# A nanobody against a helical face of an AraC family regulator

How does a binder cover a nonpolar patch while also satisfying the polar groups around it? This site on an AraC family transcriptional regulator from Paraflavitalea poses that problem: its helices present leucines and phenylalanines among charged side chains, next to a loop with accessible backbone.

Target sequence: MKEVSTLSHQDLEKVLEAARIIENNLKYHYRIPELAEKLLINKNKLKEDFKTAFGIGPYAFLLQKRLEKAKILLMADVNIRSIALSLGFVGYHAETNFIKFFKKNMHQPPAAWRRDQLKNGRIEEANKQSA

Starting nanobody (VHH) sequence: QVQLVESGGGLVRTGGSLRLSCAASGSTHGFLITKWYRQAPGLQREWIATILPAGKTFYASSVEGRFTGSRENEETVYLYLNNLEPEDTAVYYCEVVDVTTEESYWGQGTQVTVSS

Here is the predicted structure of the unmutated complex.
Amino acid sequence: MKEVSTLSHQDLEKVLEAARIIENNLKYHYRIPELAEKLLINKNKLKEDFKTAFGIGPYAFLLQKRLEKAKILLMADVNIRSIALSLGFVGYHAETNFIKFFKKNMHQPPAAWRRDQLKNGRIEEANKQSA
Amino acid sequence: QVQLVESGGGLVRTGGSLRLSCAASGSTHGFLITKWYRQAPGLQREWIATILPAGKTFYASSVEGRFTGSRENEETVYLYLNNLEPEDTAVYYCEVVDVTTEESYWGQGTQVTVSS
Repeated sequence: MKEVSTLSHQDLEKVLEAARIIENNLKYHYRIPELAEKLLINKNKLKEDFKTAFGIGPYAFLLQKRLEKAKILLMADVNIRSIALSLGFVGYHAETNFIKFFKKNMHQPPAAWRRDQLKNGRIEEANKQSA
Repeated sequence: QVQLVESGGGLVRTGGSLRLSCAASGSTHGFLITKWYRQAPGLQREWIATILPAGKTFYASSVEGRFTGSRENEETVYLYLNNLEPEDTAVYYCEVVDVTTEESYWGQGTQVTVSS
């Protein structure tokens, strides 16, 4: 109870808006100073309050949301390169970097993960949840 | 659809304890805020606690020090009610809010009755 973050109601609302800004544009990596400026909050305070609210920082939040969106797109049979580009993996190595990202988090490559989901009959459940 | 089930209410004597639970299921993903409210007969609904996705909990002054919120996992939170007084008698409700969509979902409530 001592020295708990003084996350006020106003500060909480700004942190929640930061999360919405991030989720509404997964292709773009908003940096903390940029979010802080948009929300009229000190950047160190935003960093601290975001972690207090979510347990992770804004970049980790972005990556988690990208991963969730990637799973939705894989279940919708979107090709791997298109997924990578839509989620902000750019340049000649976009697909390769997306594959590394996905494998790190899901412990298998995207194509293998999709195939396993088809085999286990989970495509329809994921599509219903993602709408 | 998100479905909420509150449970754990009941009748206890003054000084007693209860554990309420709020379980969310269905198609929610990501980060949820869970809020607890109570409503005694003839009174307005009173906010009593908010549990953030990472588990940090805020309390109304009327319950701070006696009630403790905790997050079991992404779907389930508990509210521990300790040192209950007759004035704590109310229907207790949970509200779950999706942080990014701002959609909220309510349970039907669970009755807590504290006798002298």

Every structure and outcome here comes from computational prediction, with nothing measured in a laboratory. Residues are numbered sequentially along each chain, not by an antibody scheme. At each step, a script changes the incumbent, the best design so far.

In the starting model, the binder's Phe31 in CDR1, Pro53 and Ala54 in CDR2, and Val99 in CDR3 gather around the target's Phe54. The binder's Ile33 and Leu52 meet the target's Leu16 and Leu12, respectively, while its Glu102 forms a salt bridge with the target's Arg20.

## The flank of CDR1 and the CDR3 valine

Step 1 puts tyrosine in place of His29 and threonine in place of Val99, and the variant ranks far lower. In the incumbent, His29 has no steady partner, whereas Val99 lies against the target's Leu16 and Phe54 and hydrogen-bonds through its backbone to the target's Arg20. The variant cannot be placed reliably on the target. A hydroxyl may be unwelcome among those nonpolar groups, but either change could be responsible.

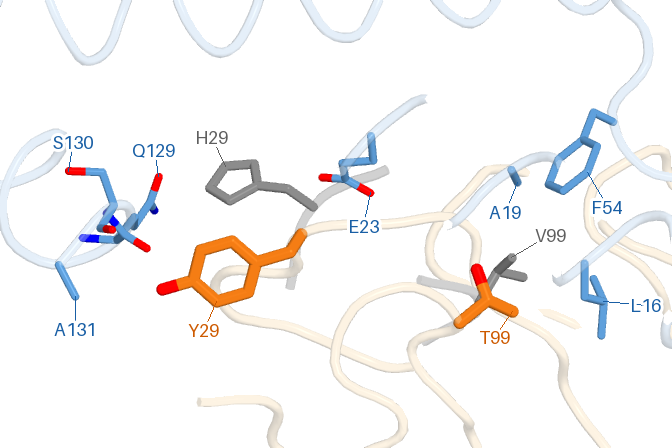
Threonine in place of Val99 and tyrosine in place of His29, overlaid on the earlier pose, with old side chains gray, new ones orange, and target residues including Leu16, Glu23 and Phe54 blue. In every panel, a dashed line is a polar contact in that particular model; a bond that most other predictions lack is treated as absent in the text.

Step 2, threonine in place of His29 alone, is predicted to impair binding severely. No dependable binding mode remains, although the histidine has no steady contact to lose. The contacts do not explain this; one possibility is that His29 helps shape CDR1.

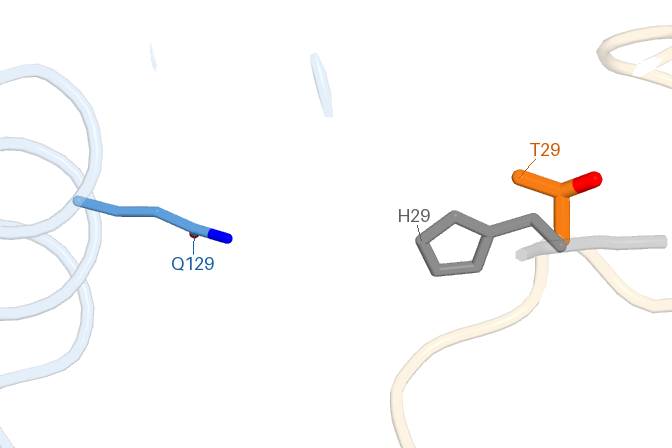
Threonine in place of His29, with the target's Gln129.

With asparagine in place of His29 and isoleucine in place of Val99, step 3 underperforms by a wide margin in silico. Isoleucine keeps the nonpolar character that valine offers the target's Leu16 and Phe54, yet the complex again becomes uncertain. Since replacing His29 alone can do as much damage, the result says little about position 99.

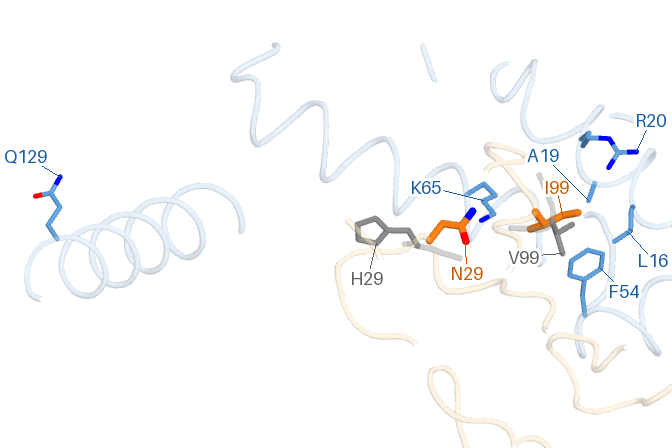
Isoleucine in place of Val99 and asparagine in place of His29, with target residues including Leu16, Arg20 and Phe54.

Step 4 tries glutamine in place of Ser27 and ranks higher. Neither side chain touches the target consistently, so no direct interaction accounts for the gain, and an effect on loop conformation is only a conjecture. Gln27 is carried forward.

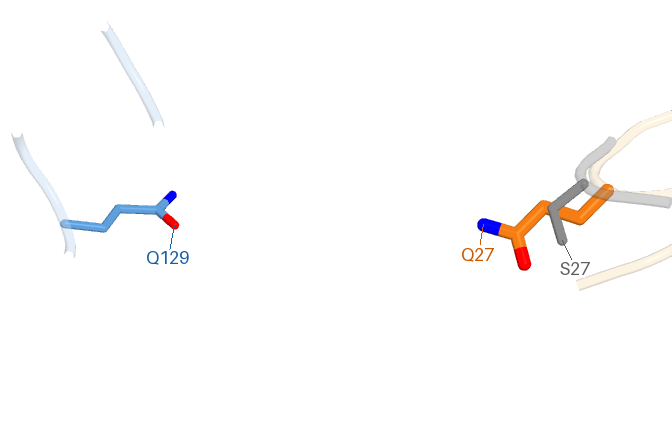
Glutamine in place of Ser27, with the target's Gln129.

## CDR2 and the target's N-terminal loop

In step 5, a design with tyrosine in place of Lys56 is predicted to bind more tightly and becomes the incumbent. The lysine rests against the target's Leu7 and Thr52. Tyrosine keeps both contacts and adds a hydrogen bond to the Leu7 backbone, while the binder's nearby Phe58 gains contact with the target's Ser8, His9 and Leu12. A rigid ring with a polar tip plausibly suits this loop, which offers a nonpolar side chain and free peptide groups close together.

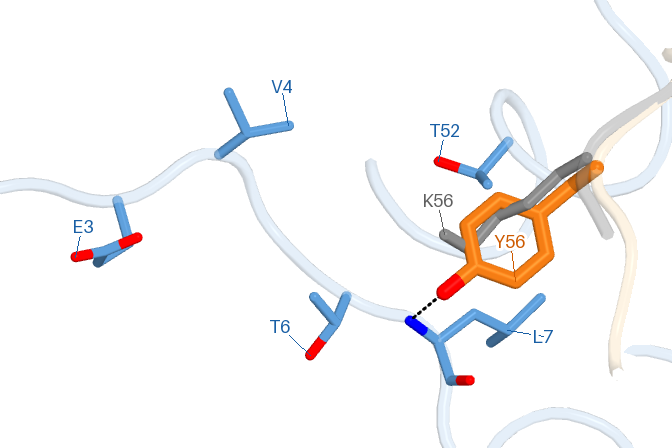
Tyrosine in place of Lys56, with target residues including Thr6, Leu7 and Thr52.

Step 6 combines lysine in place of Tyr56 with histidine in place of Phe58, and it ranks far lower. The incumbent's two rings cover the target's Leu7 and its neighbors; without them, the model finds no convincing arrangement. Restoring lysine undoes the previous gain, but the step 4 design docks with that same lysine and differs only at position 58. That comparison points to the histidine for the further loss.

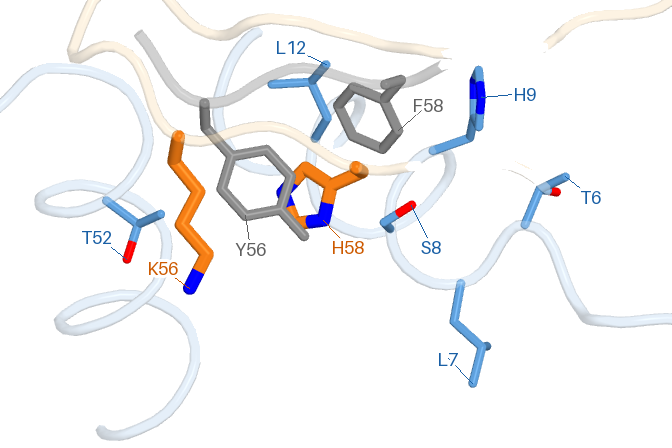
Histidine in place of Phe58 and lysine in place of Tyr56, with target residues including Leu7, His9, Leu12 and Thr52.

Aspartate in place of Phe58, in step 7, gives a design predicted to bind far more weakly. Phenylalanine spreads across the target's Leu7, Ser8, His9 and Leu12, whereas aspartate makes no lasting contact. A short, strongly hydrated carboxylate is probably a poor cover for leucines.

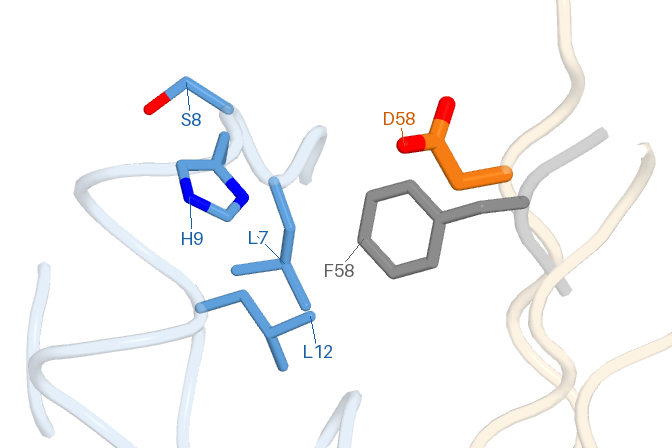
Aspartate in place of Phe58, with the target's Leu7, Ser8, His9 and Leu12.

Step 8 puts tyrosine in place of both Leu32 and Phe58, and outperforms the incumbent in silico. Position 32 has no steady target contact before or after. Tyr58 no longer meets the target's Ser8, but stays against Leu7, His9 and Leu12 and adds a hydrogen bond to the Leu7 backbone. That bond is an attractive explanation, although an indirect contribution from Tyr32 cannot be excluded. Both changes are kept.

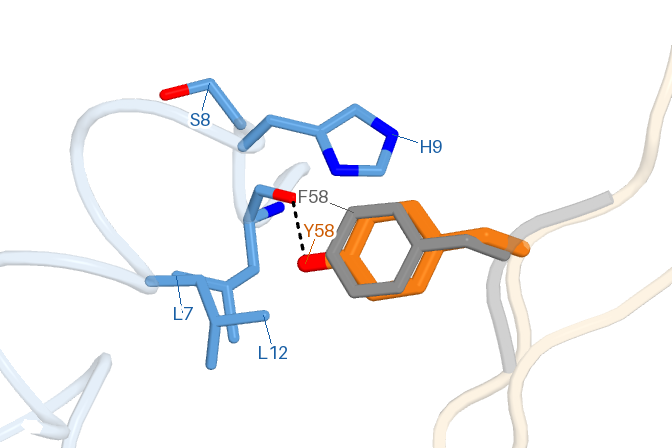
Tyrosine in place of Phe58, with the target's Leu7, Ser8, His9 and Leu12.

## The nonpolar center and its rim

Step 9, leucine in place of Phe31, is predicted to impair binding greatly. The incumbent's ring sits among the target's Phe54, Ile56, Phe61, Gln64 and Lys65, and with leucine the binder has no well-defined placement. Hydrophobicity alone seems insufficient here. A broad, flat ring may fit against the target's aromatic residues in a way that a branched chain cannot.

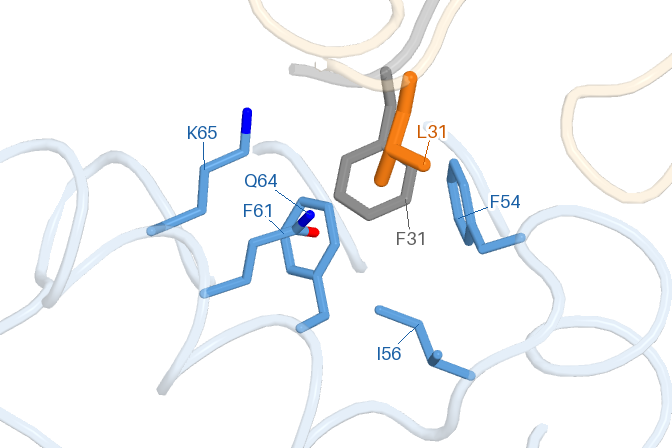
Leucine in place of Phe31, with the target's Phe54, Ile56, Phe61, Gln64 and Lys65.

Serine in place of Thr100 leaves the ranking about level in step 10. Threonine both touches and hydrogen-bonds to the target's Glu23; serine keeps the bond and adds one to the target's Lys65. Elsewhere, the binder's His29 gains a hydrogen bond to the target's Gln64, while Val99 loses its contact with the target's Leu16 and its backbone bond to Arg20. Gains and losses appear to cancel, and the incumbent retains Thr100.

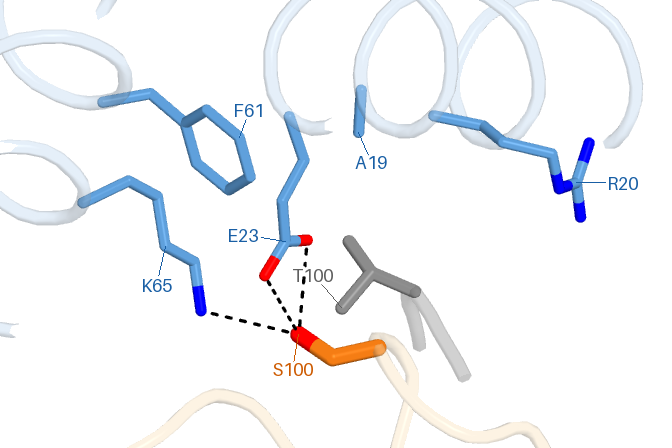
Serine in place of Thr100, with target residues including Arg20, Glu23 and Lys65.

Step 11 introduces phenylalanine in place of Leu52 and ranks far lower. Leucine nestles against the target's Leu12 and Ala53, but the variant yields no trustworthy complex. The larger ring may crowd this spot, where the chains come close enough for the binder's Ala54 and the target's Ala53 to hydrogen-bond backbone to backbone.

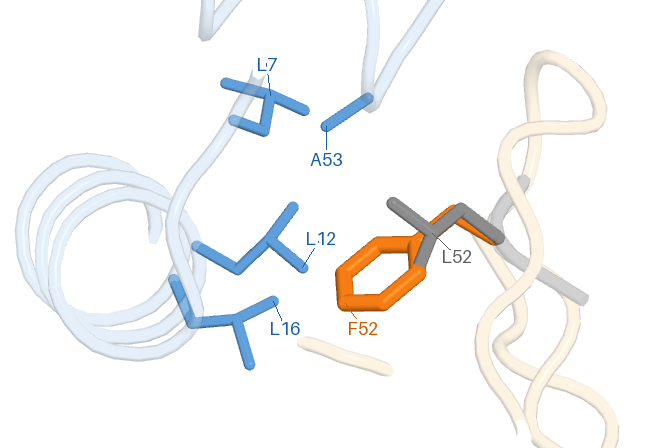
Phenylalanine in place of Leu52, with the target's Leu7, Leu12, Leu16 and Ala53.

With arginine in place of Phe31, the step 12 design is predicted to bind much more weakly. The phenyl ring's fit against the target's Phe54, Ile56 and Phe61 gives way to an unresolved binding mode. Arginine has a flat end, but its charge would probably be costly to bury there, especially beside the target's Lys65.

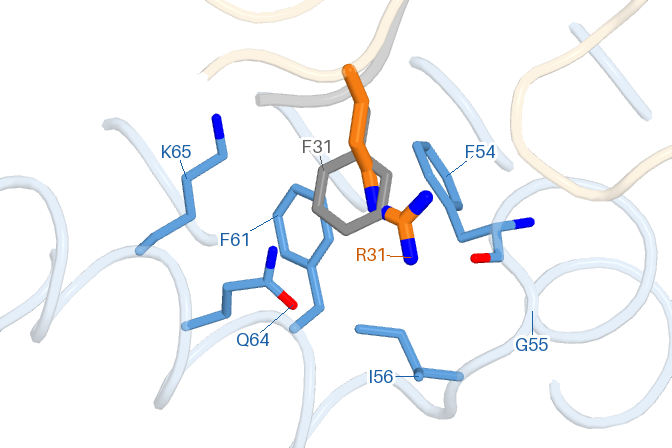
Arginine in place of Phe31, overlaid on the earlier pose, with target residues including Phe54, Phe61 and Lys65.

## Around the target's Phe54 and Leu7

Step 13 pairs tyrosine in place of Phe31 with isoleucine in place of Tyr58, and ranks lower. Tyr31 stays against the target's Phe54, Phe61 and Gln64 and hydrogen-bonds to that glutamine, but loses Ile56 and Lys65. Ile58 still touches the target's Leu7 and Leu12, without the backbone bond or the His9 contact. Either change could explain the decline. It is milder than with leucine or arginine at position 31, which suggests that an aromatic ring preserves much of the fit.

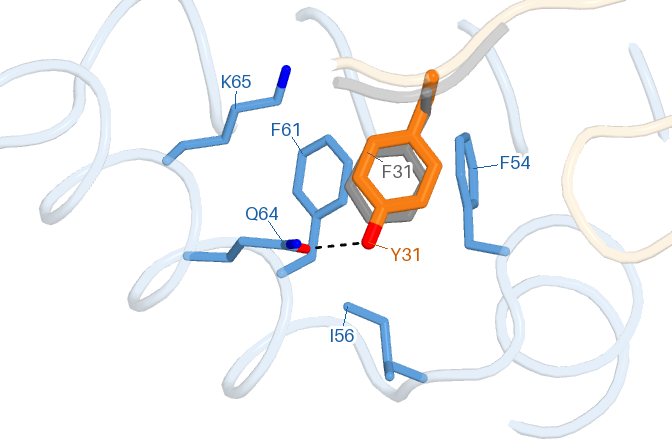
Tyrosine in place of Phe31, with the target's Phe54, Ile56, Phe61, Gln64 and Lys65.

In step 14, serine in place of Gly30 and histidine in place of Tyr58 together underperform heavily in silico. Position 30 only grazes the target's Lys65 in either form. His58 retains the hydrogen bond to the target's Leu7 backbone but gives up the packing against Leu7, His9 and Leu12. The bond alone thus seems insufficient, though replacing a flexible glycine may also disturb CDR1.

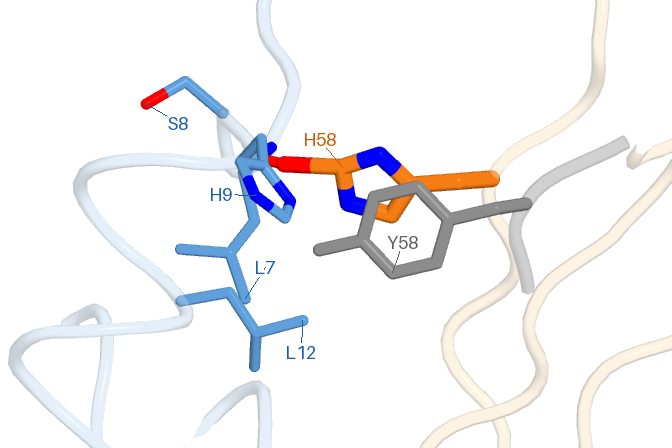
Histidine in place of Tyr58, with the target's Leu7, Ser8, His9 and Leu12.

Glutamate in place of Phe31, in step 15, is predicted to impair binding sharply. Without the ring that meets the target's Phe54, Ile56 and Phe61, the binder's position is uncertain. Glutamate could in principle pair with the target's Lys65, but that would probably not repay the lost packing and the cost of dehydrating a carboxylate.

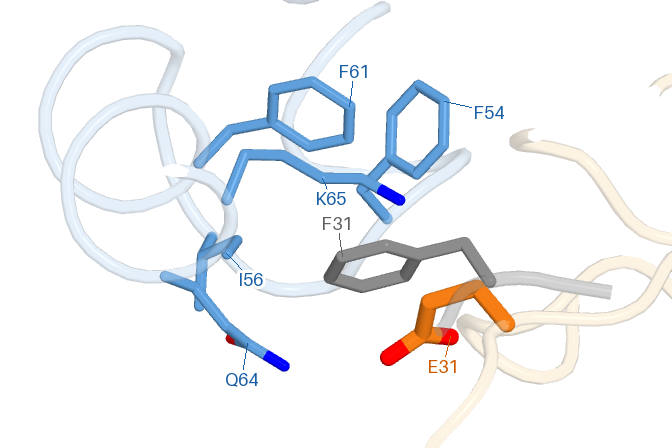
Glutamate in place of Phe31, overlaid on the earlier pose, with target residues including Phe54, Phe61 and Lys65.

Step 16 puts lysine in place of Gly30 and glutamate in place of Phe31, and ranks far lower. Charged side chains replace both the glycine skimming the target's Lys65 and the neighboring ring, and no reliable complex emerges. Glutamate alone already causes a large loss, so the result shows only that lysine does not rescue it.

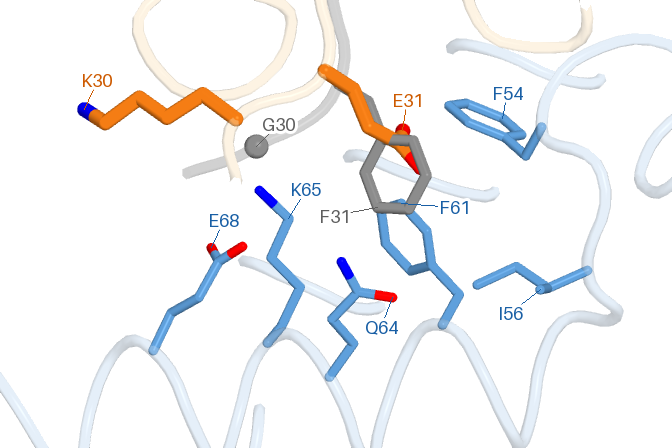
Glutamate in place of Phe31 and lysine in place of Gly30, overlaid on the earlier pose, with target residues including Phe54, Lys65 and Glu68.

Step 17, with tyrosine in place of Pro53, is predicted to bind far more weakly. Proline lies against the target's Phe54, whereas the variant settles into no clear position. Tyrosine may be too bulky for this close approach, and it also removes proline's restraint on the CDR2 backbone.

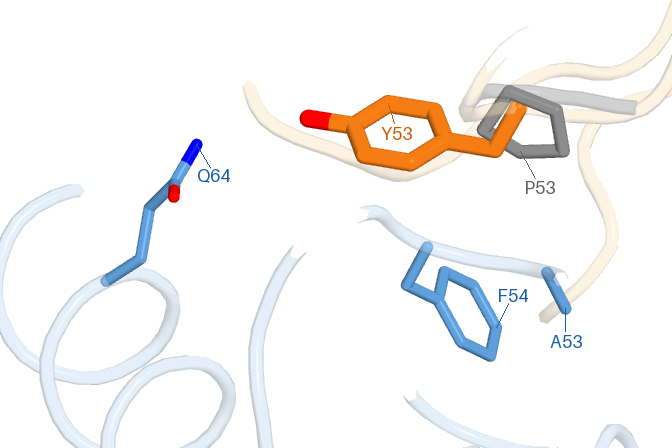
Tyrosine in place of Pro53, overlaid on the earlier pose, with the target's Ala53, Phe54 and Gln64.

## The interface as a whole

The best design is that of step 8, with glutamine in place of Ser27 and tyrosine in place of Leu32, Lys56 and Phe58. It ranks far higher than the start, and its interface is predicted with confidence.

Final sequence: QVQLVESGGGLVRTGGSLRLSCAASGQTHGFYITKWYRQAPGLQREWIATILPAGYTYYASSVEGRFTGSRENEETVYLYLNNLEPEDTAVYYCEVVDVTTEESYWGQGTQVTVSS

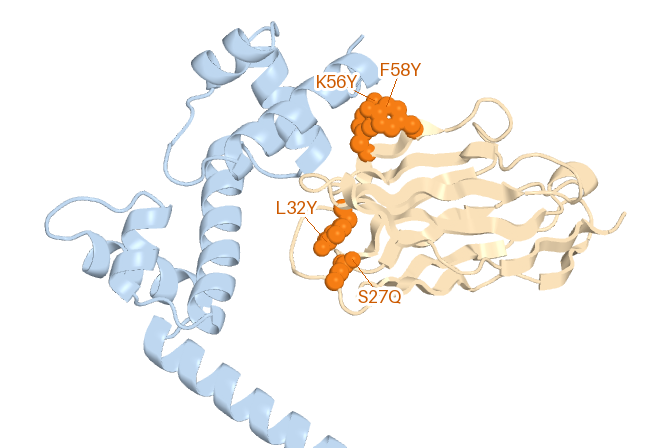
The whole final complex, with the target pale blue, the binder pale orange, and side chains that differ from the start as orange spheres.

At the center of the site, the predictions favor a closely fitted nonpolar surface. The binder's position 31 is best served by phenylalanine, set against the target's Phe54, Ile56 and Phe61, while compact Leu52 and Pro53 fare far better than the aromatic replacements tried. The binder's Ile33 and Val99 cover the target's Leu16, though neither is tested alone.

Along the target's Leu7 loop, the predictions favor tyrosines at binder positions 56 and 58, combining ring packing with hydrogen bonds to backbone; the evidence for Tyr58 comes jointly with Tyr32. At the polar rim, threonine or serine at position 100 can engage the target's Glu23, and the unchanged Glu102 pairs with the target's Arg20. The binder's Gln27 and His29 are also favored for less evident reasons, although His29 touches the target's Glu68 in the final model.

The changes to avoid, by these predictions, are charge or leucine at position 31, large rings at 52 and 53, aspartate or histidine at 58, and replacing His29 on the assumption that a residue with little contact is free to vary.